Researcher: The target is retinol-binding protein 5, an intracellular retinol carrier. Its sequence is: MPPNLTGYYRFVSQKNLEDYLQALNVNMALRKIALLLKPDKEIDQRGNHMTVKTLSTFRNYVLEFEVGVEFEEDLRTVDGRKCQTIVTWEEEQLVCVQKGEVPNRGWRLWLEEEMLYQEVTARDAVCQCVFRKVK

The starting design is a minibinder of 92 residues: MSEEERERERRERAKELAEAALELVRQVREAVRDGDEARLRRFIGMDYDGAEEFLYRLLRRAERRARRVDDPELDEIIREVREVVEEIFRNR

Backbone model:
Amino acid sequence: MPPNLTGYYRFVSQKNLEDYLQALNVNMALRKIALLLKPDKEIDQRGNHMTVKTLSTFRNYVLEFEVGVEFEEDLRTVDGRKCQTIVTWEEEQLVCVQKGEVPNRGWRLWLEEEMLYQEVTARDAVCQCVFRKVK
Amino acid sequence: MSEEERERERRERAKELAEAALELVRQVREAVRDGDEARLRRFIGMDYDGAEEFLYRLLRRAERRARRVDDPELDEIIREVREVVEEIFRNR
């Protein structure tokens, strides 16, 4: 029985986000700006149908999918790419594999008490983000 | 954290944002001057109208943070960012 990640989560911290963005070849000025953003997360989980929103004052990214069903993800606003993406449950973690030009691209999301953790990876880079549930 | 440390961090973050904004708007200006919308999309993932909205939001945030800090060097950077943004979109 998968955990319920539904909630609104406020940004707490990040580690190695710049390395992750460099691995995606994101422009240096945008990397600096991204490091100054503190986006919130909003997750709506309805059975296997999920919407994961990353919300900031400059740009929102909305991902909607069915768990276990592969789809084309448009990441043009992130690094100019498209991926074949699949999201599945591994125990208590929501695990995303983003297949495409960049090797080892994906992320994990999991909830421990009131804290939502996200690990994002690309190539050799591993970035860790932490959010606090507020709703 | 002491009030002096909070003030220093606030100043540093405001300056970092202003400097990154200046670098970005200069690159956007080059793309616009060249009529290269494909390059603009690669740089910020937006078309020309989206870029205008984004850059003015970025400018306003940089200005807001600068008002919390009394720093003439930062004010000069913010002035230049504003001038570049206004130049990019003056005739639209």
């Amino acid at each position: 029985m998968p955990p319920n990640l539904t909630g609104y989560y406020r940004f707490v911290s990040q580690k190695n986000l710049e390395d992750y963005l460099q691995a995606l070849n994101v422009n240096m000025a945008l990397r600096k700006i991204a490091l100054l953003l503190k986006p919130d997360k909003e997750i709506d989980q309805r059975g296997n149908h999920m919407t994961v929103k990353t919300l900031s004052t400059f740009r929102n990214y909305v991902l909607e999918f069915e768990v276990g069903v592969e789809f084309e993800e448009d990441l043009r606003t992130v690094d100019g790419r498209k991926c074949q993406t699949i999201v599945t449950w591994e125990e208590e973690q929501l695990v995303c594999v983003q297949k495409g030009e960049v090797p080892n691209r994906g992320w994990r999301l999991w909830l421990e008490e009131e804290m939502l953790y996200q690990e994002v990876t690309a190539r050799d880079a591993v970035c860790q983000c932490v959010f606090r549930k507020v709703k | 954290m002491s009030e002096e440390e909070r003030e220093r961090e606030r100043r540093e973050r405001a300056k970092e944002l202003a400097e990154a904004a200046l670098e970005l708007v200069r690159q956007v200006r080059e793309a616009v001057r060249d009529g290269d919308e494909a390059r603009l999309r690669r740089f910020i993932g937006m078309d020309y109208d989206g870029a205008e909205e984004f850059l003015y939001r970025l400018l306003r945030r940089a200005e807001r943070r600068a008002r919390r800090v009394d720093d003439p060097e930062l004010d000069e950077i913010i002035r230049e960012v504003r001038e570049v943004v206004e130049e990019i979109f003056r005739n639209r």

Where does it sit on the target?

Modeller: Its first and third helices lie against a helical stretch of the target bearing Ala29, Leu30, Ile33 and Leu36, and a loop bearing Thr57 and Phe58. Around this largely hydrophobic patch are the target's Asn27, Lys32, Lys38, Arg59 and Arg76. Every structure and binding outcome here is computed, and none is measured.

Researcher: Suppose we swap the binder's Arg65 to Gly. What happens to binding?

Modeller: Predicted binding stays put. Arg65, on the third helix, only grazes target Leu36, and glycine makes no lasting contact, so there seems little to lose. The starting design remains the current lead.

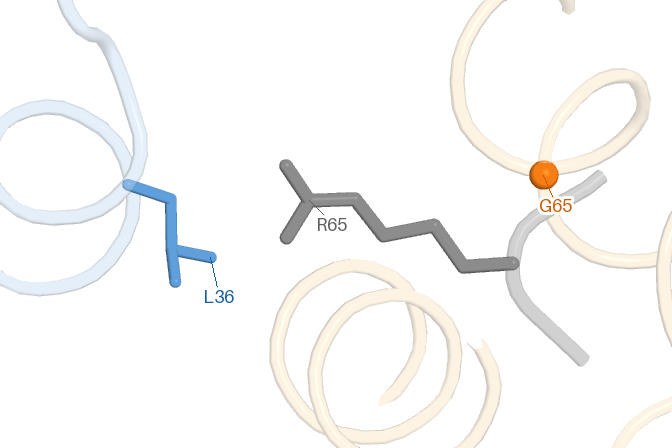
Arg65 to Gly beside target Leu36, with the old side chain in gray, the new one in orange and target residues in blue. Only one of the repeated predictions is pictured each time, with dashes for its possible hydrogen bonds; the text counts only contacts that most of the models share.

Researcher: Leu17 to Arg would impair recognition of the target. True?

Modeller: True, predicted recognition is severely impaired. Leu17, on the first helix, rests against target Leu36, whereas the arginine variant cannot be placed reliably. A charged group probably suits this greasy surface poorly. Leucine stays.

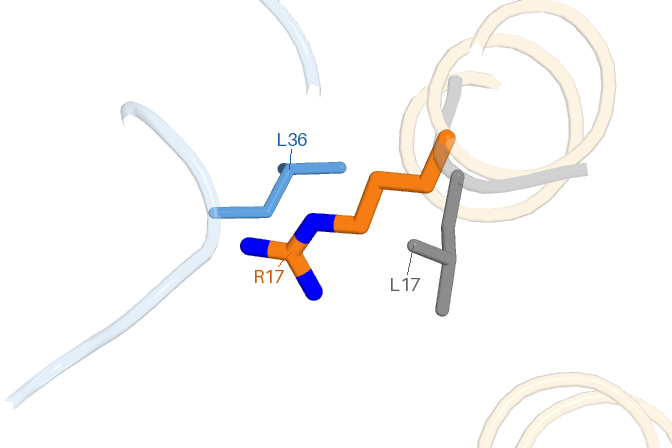
Leu17 to Arg, overlaid on the earlier design's pose, with target Leu36.

Researcher: Does Arg57 to Leu weaken the interaction?

Modeller: No, the modelled interaction is essentially unaffected. This third-helix arginine hydrogen-bonds to the backbone of target Thr57 and leans on target Phe58. Leucine keeps only the packing, which suggests the bond is dispensable. The current lead is unchanged.

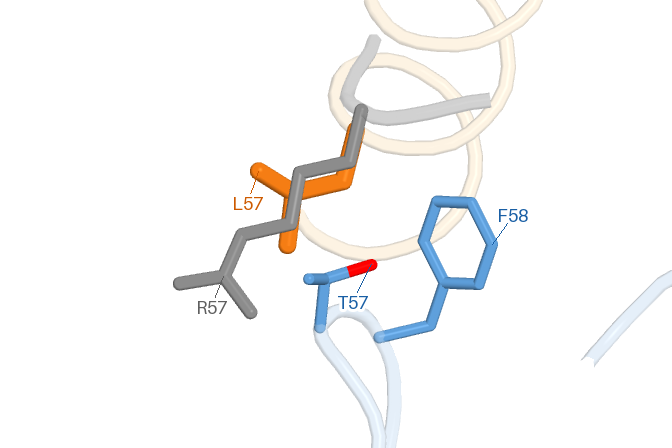
Arg57 to Leu, with target Thr57 and Phe58.

Researcher: What happens to binding with Ile44 to Trp?

Modeller: It is predicted to hold level. Both side chains reach from the second helix to target Leu30, and the larger ring apparently adds nothing useful. Isoleucine stays.

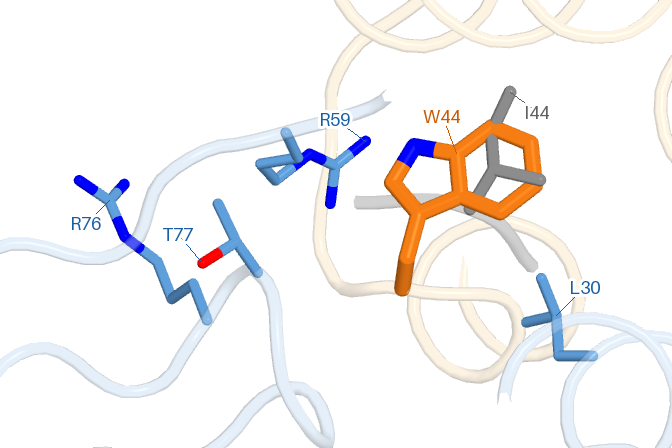
Ile44 to Trp, with target Leu30, Arg59, Arg76 and Thr77.

Researcher: Phe43 to Ile would impair recognition. Is that so?

Modeller: No, predicted recognition improves. Either residue at this second-helix position only brushes target Asn27 and Leu30, and the neighbouring binder Ile44 loses its packing against that leucine. The contacts don't explain the gain, but this variant becomes the current lead.

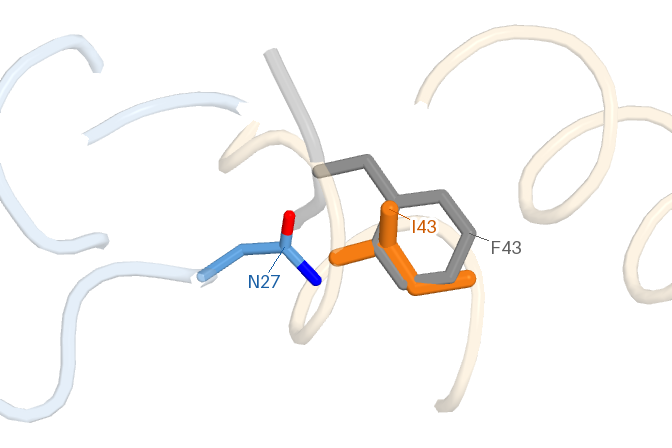
Phe43 to Ile, with target Asn27.

Researcher: Does Arg57 to Asp weaken the interaction?

Modeller: No, it is computed to be about the same. In the current lead, arginine lies against target Phe58, which the short aspartate scarcely reaches. With even a charge reversal tolerated, this position seems to contribute little. The swap is not kept.

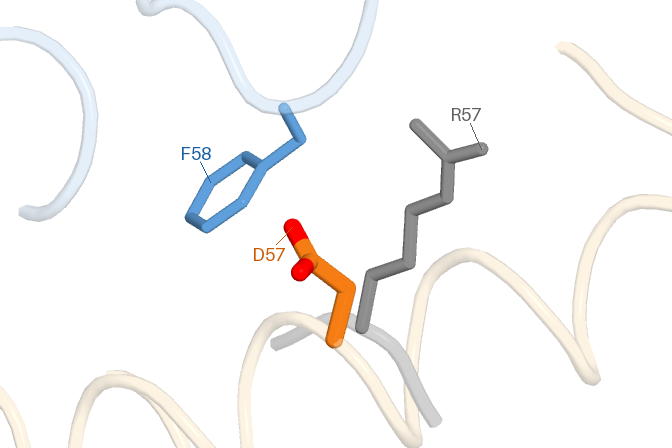
Arg57 to Asp, with target Phe58.

Researcher: Suppose we change Glu23 to Trp. How does binding respond?

Modeller: Predicted binding falls sharply. Glu23, on the first helix, sits against target Ala29 and forms a salt bridge with target Lys32. With tryptophan, no dependable pose emerges. The lost charge pairing, the added bulk or both could be responsible. Glutamate stays.

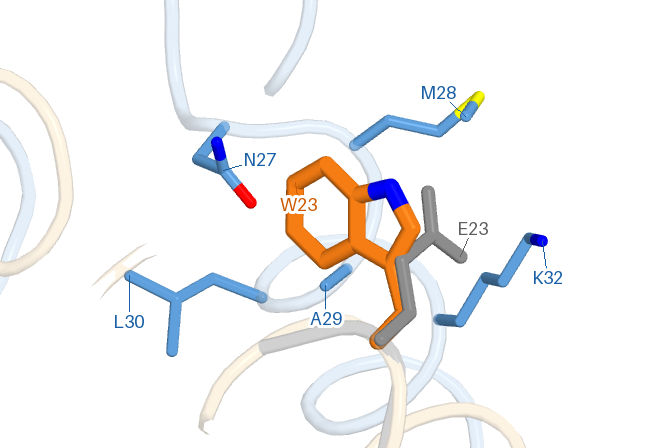
Glu23 to Trp, overlaid on the earlier design's pose, with target Asn27, Met28, Ala29, Leu30 and Lys32.

Researcher: Phe54 to Tyr would impair recognition. True?

Modeller: True, according to the prediction. Phe54, on the third helix, contacts target Leu30 and Phe58. Tyrosine keeps both and also reaches target Arg59, so lost contacts are not the explanation. Its hydroxyl may be costly to bury in a hydrophobic spot. Phenylalanine stays.

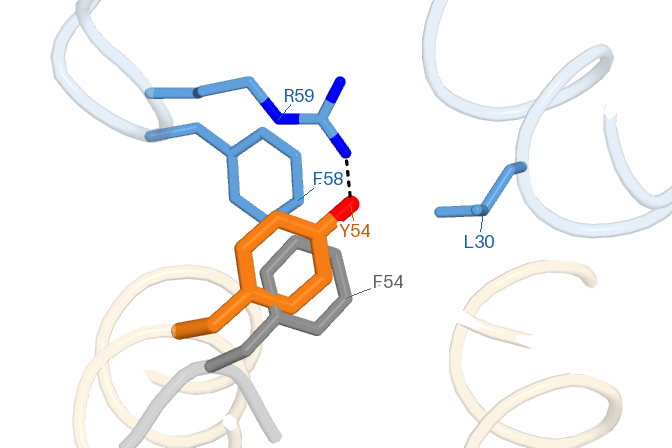
Phe54 to Tyr, with target Leu30, Phe58 and Arg59.

Researcher: Does Glu16 to Leu weaken the interaction?

Modeller: No, the modelled interaction tightens. Both residues only skim target Leu36 from the first helix, and binder Arg13 now lies near the like-charged target Lys38, so the contacts offer no clear reason. Leucine may simply be a better neighbour for a hydrophobic patch. This variant, which also carries Ile43, becomes the current lead.

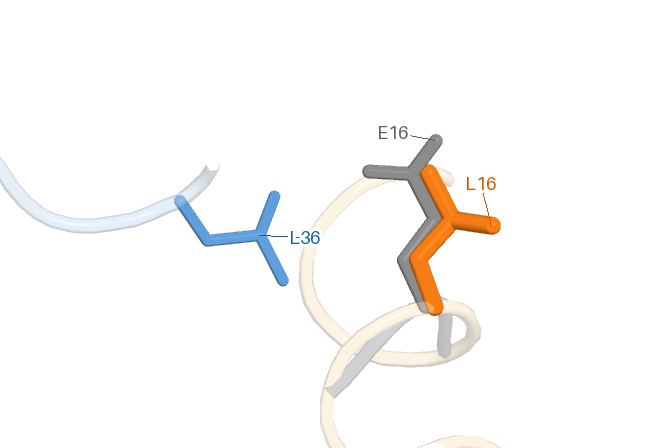
Glu16 to Leu, with target Leu36.

Researcher: What happens to binding if we swap Arg13 to Ile?

Modeller: It drops steeply in the prediction. Despite the nearby target Lys38, this first-helix arginine packs against target Leu36 and hydrogen-bonds to its backbone. The shorter, branched isoleucine makes no such bond and hardly reaches that leucine, so lost packing is a plausible cause. Arginine stays.

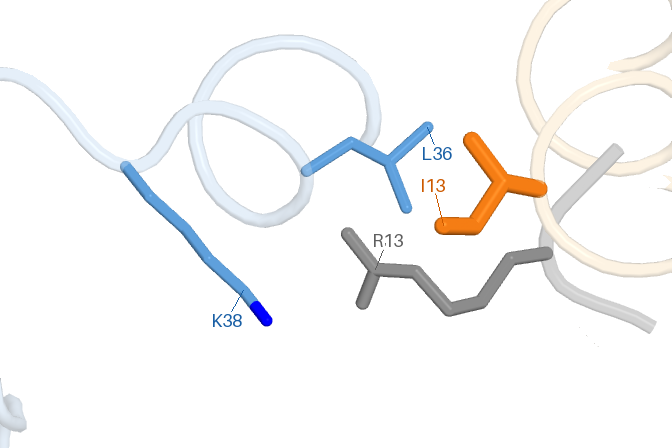
Arg13 to Ile, with target Leu36 and Lys38.

Researcher: Arg61 to Glu would impair recognition. Is that true?

Modeller: Not true; recognition is predicted to improve. From the third helix, both residues hydrogen-bond to target Thr57 and rest on target Phe58. Since those contacts are alike, charge may be the difference: an acid should suit a site ringed by lysines and arginines. Glu61 joins the current lead.

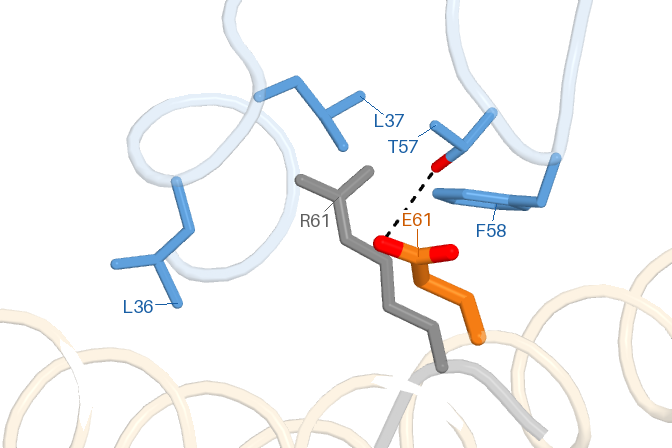
Arg61 to Glu, with target Leu36, Leu37, Thr57 and Phe58.

Researcher: Does Arg41 to Tyr weaken the interaction?

Modeller: No, the computed interaction hardly changes. Arg41, on the second helix, sits near the like charge of target Arg76, while tyrosine packs against that residue. Meanwhile, binder Glu61 trades its hydrogen bond to target Thr57 for packing. These changes may cancel, or each may matter little. The current lead stands.

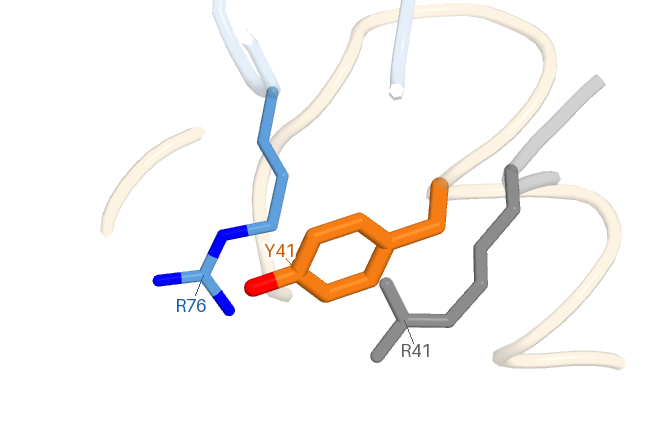
Arg41 to Tyr, with target Arg76.

Researcher: Suppose we swap the binder's Leu58 to Phe. What happens to binding?

Modeller: Predicted binding decreases greatly. This third-helix leucine nestles against target Ile33 and Phe58, and the new ring touches the same pair. The contacts alone don't account for the drop, though the space may be too tight for an aromatic ring. Leucine stays.

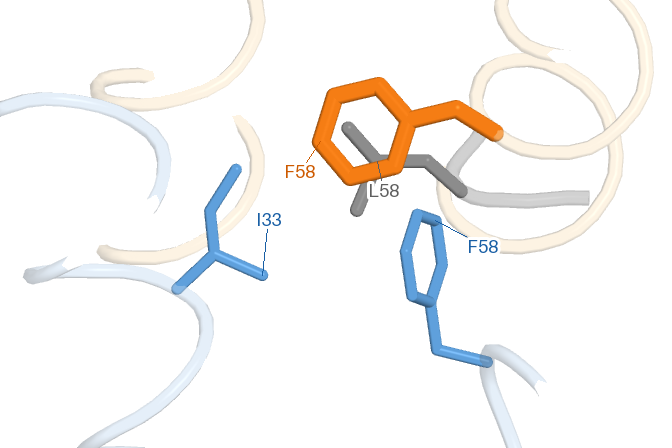
Binder Leu58 to Phe, with target Ile33 and Phe58.

Researcher: Arg13 to Gln would impair recognition. True?

Modeller: Not true; predicted recognition stays steady. Glutamine gives up the hydrogen bond to the backbone of target Leu36, but still packs against that residue and puts no positive charge near target Lys38. Isoleucine loses both bond and packing, so the comparison suggests packing matters more. The current lead keeps arginine.

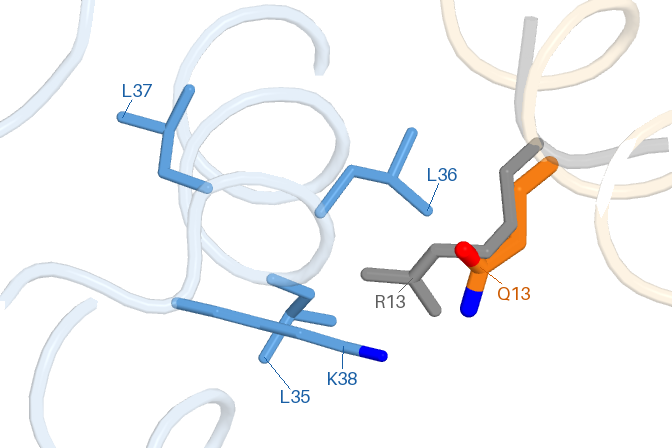
Arg13 to Gln, with target Leu35, Leu36, Leu37 and Lys38.

Researcher: Does Leu17 to Phe weaken the interaction?

Modeller: No, it is predicted to tighten. Leucine in the current lead meets target Ile33 and Leu36, as does phenylalanine, whose larger nonpolar face may cover them better. Elsewhere, binder Arg57 gains packing against target Arg59, while target Thr57 gains packing from binder Glu61 and a hydrogen bond from binder Arg64. This variant becomes the current lead.

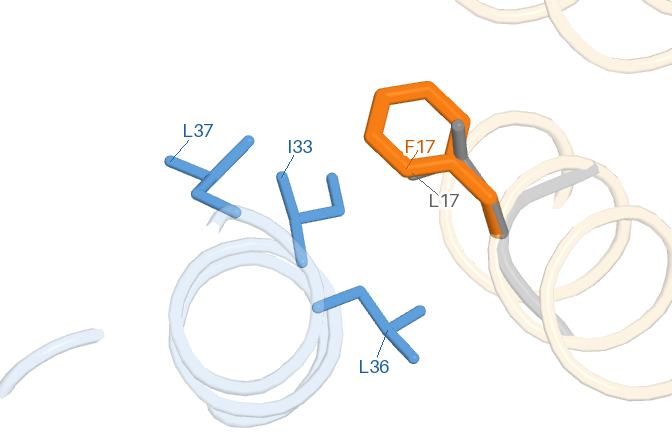
Leu17 to Phe, with target Ile33, Leu36 and Leu37.

Researcher: With Phe17 in the binder, what does Leu58 to Phe do to binding?

Modeller: Predicted binding again falls a long way. The ring keeps leucine's contacts with target Ile33 and Phe58 and adds target Leu30, but binder Arg57 and Glu61 lose their packing against target Arg59 and Thr57, respectively. That fits a side chain too bulky for the third helix to settle properly. Leucine stays.

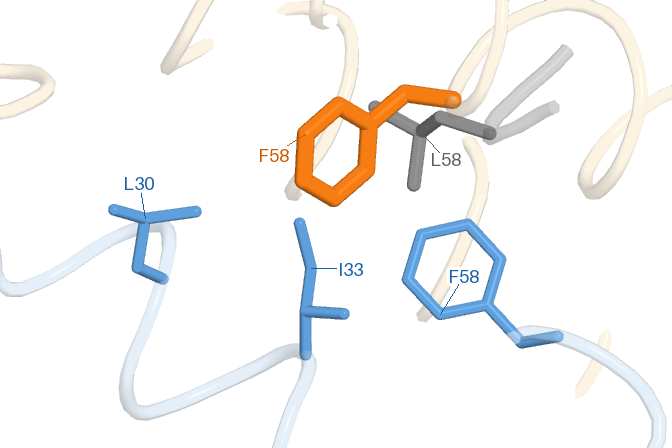
Binder Leu58 to Phe, with target Leu30, Ile33 and Phe58.

Researcher: Glu61 to Lys would impair recognition. Is that so?

Modeller: Yes, modelled recognition is impaired. Like glutamate, lysine hydrogen-bonds to target Thr57 and packs against it and target Phe58. However, binder Arg57 loses contact with target Arg59, and binder Arg64 loses its bond and packing with target Thr57. Both arginine and lysine trail glutamate here, which supports a preference for negative charge. Glutamate stays.

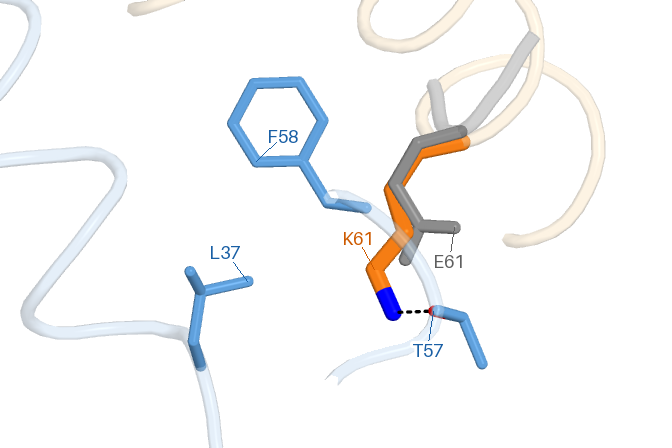
Glu61 to Lys, with target Leu37, Thr57 and Phe58.

Researcher: Which design is best overall?

Modeller: The one combining Phe43 to Ile, Glu16 to Leu, Arg61 to Glu and Leu17 to Phe. It ranks far above the start in the predictions, and its interface is modelled with confidence. Its sequence is: MSEEERERERRERAKLFAEAALELVRQVREAVRDGDEARLRRIIGMDYDGAEEFLYRLLREAERRARRVDDPELDEIIREVREVVEEIFRNR

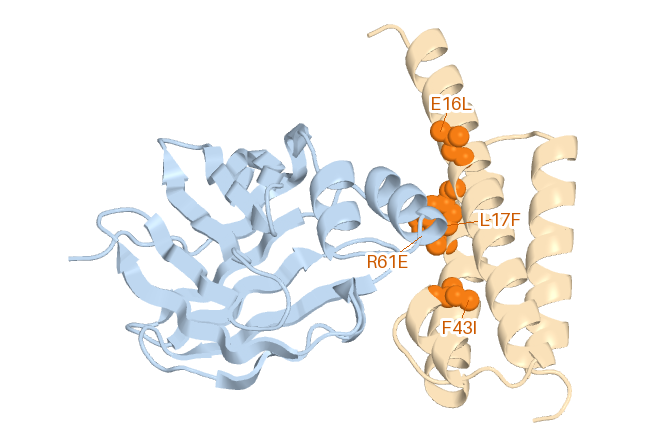
The whole final complex, with the target in pale blue, the binder in pale orange and side chains that differ from the start as orange spheres.

Researcher: What does this target want from a binder?

Modeller: The predictions favor a closely fitted hydrophobic face across two helices. On the binder's first helix, that means phenylalanine at 17 over target Ile33 and Leu36, leucine at 16, and a side chain at 13 that reaches target Leu36, such as arginine or glutamine. Binder Ala20 and Leu24 complete that face and Gln27 bonds to target Asn27, though no variant probes these. On the third helix, the predictions favor Phe54 and Leu58 against target Leu30, Ile33 and Phe58.

At the edges, they favor acids: binder Glu23 paired with target Lys32, and binder Glu61 beside target Thr57. They also prefer isoleucine to phenylalanine at binder position 43, for unclear reasons, and are indifferent to the swaps at 41, 44, 57 and 65. The binder residues they advise against are tyrosine at 54, a positive charge at 61 and, most strongly, isoleucine at 13, arginine at 17, tryptophan at 23 and phenylalanine at 58.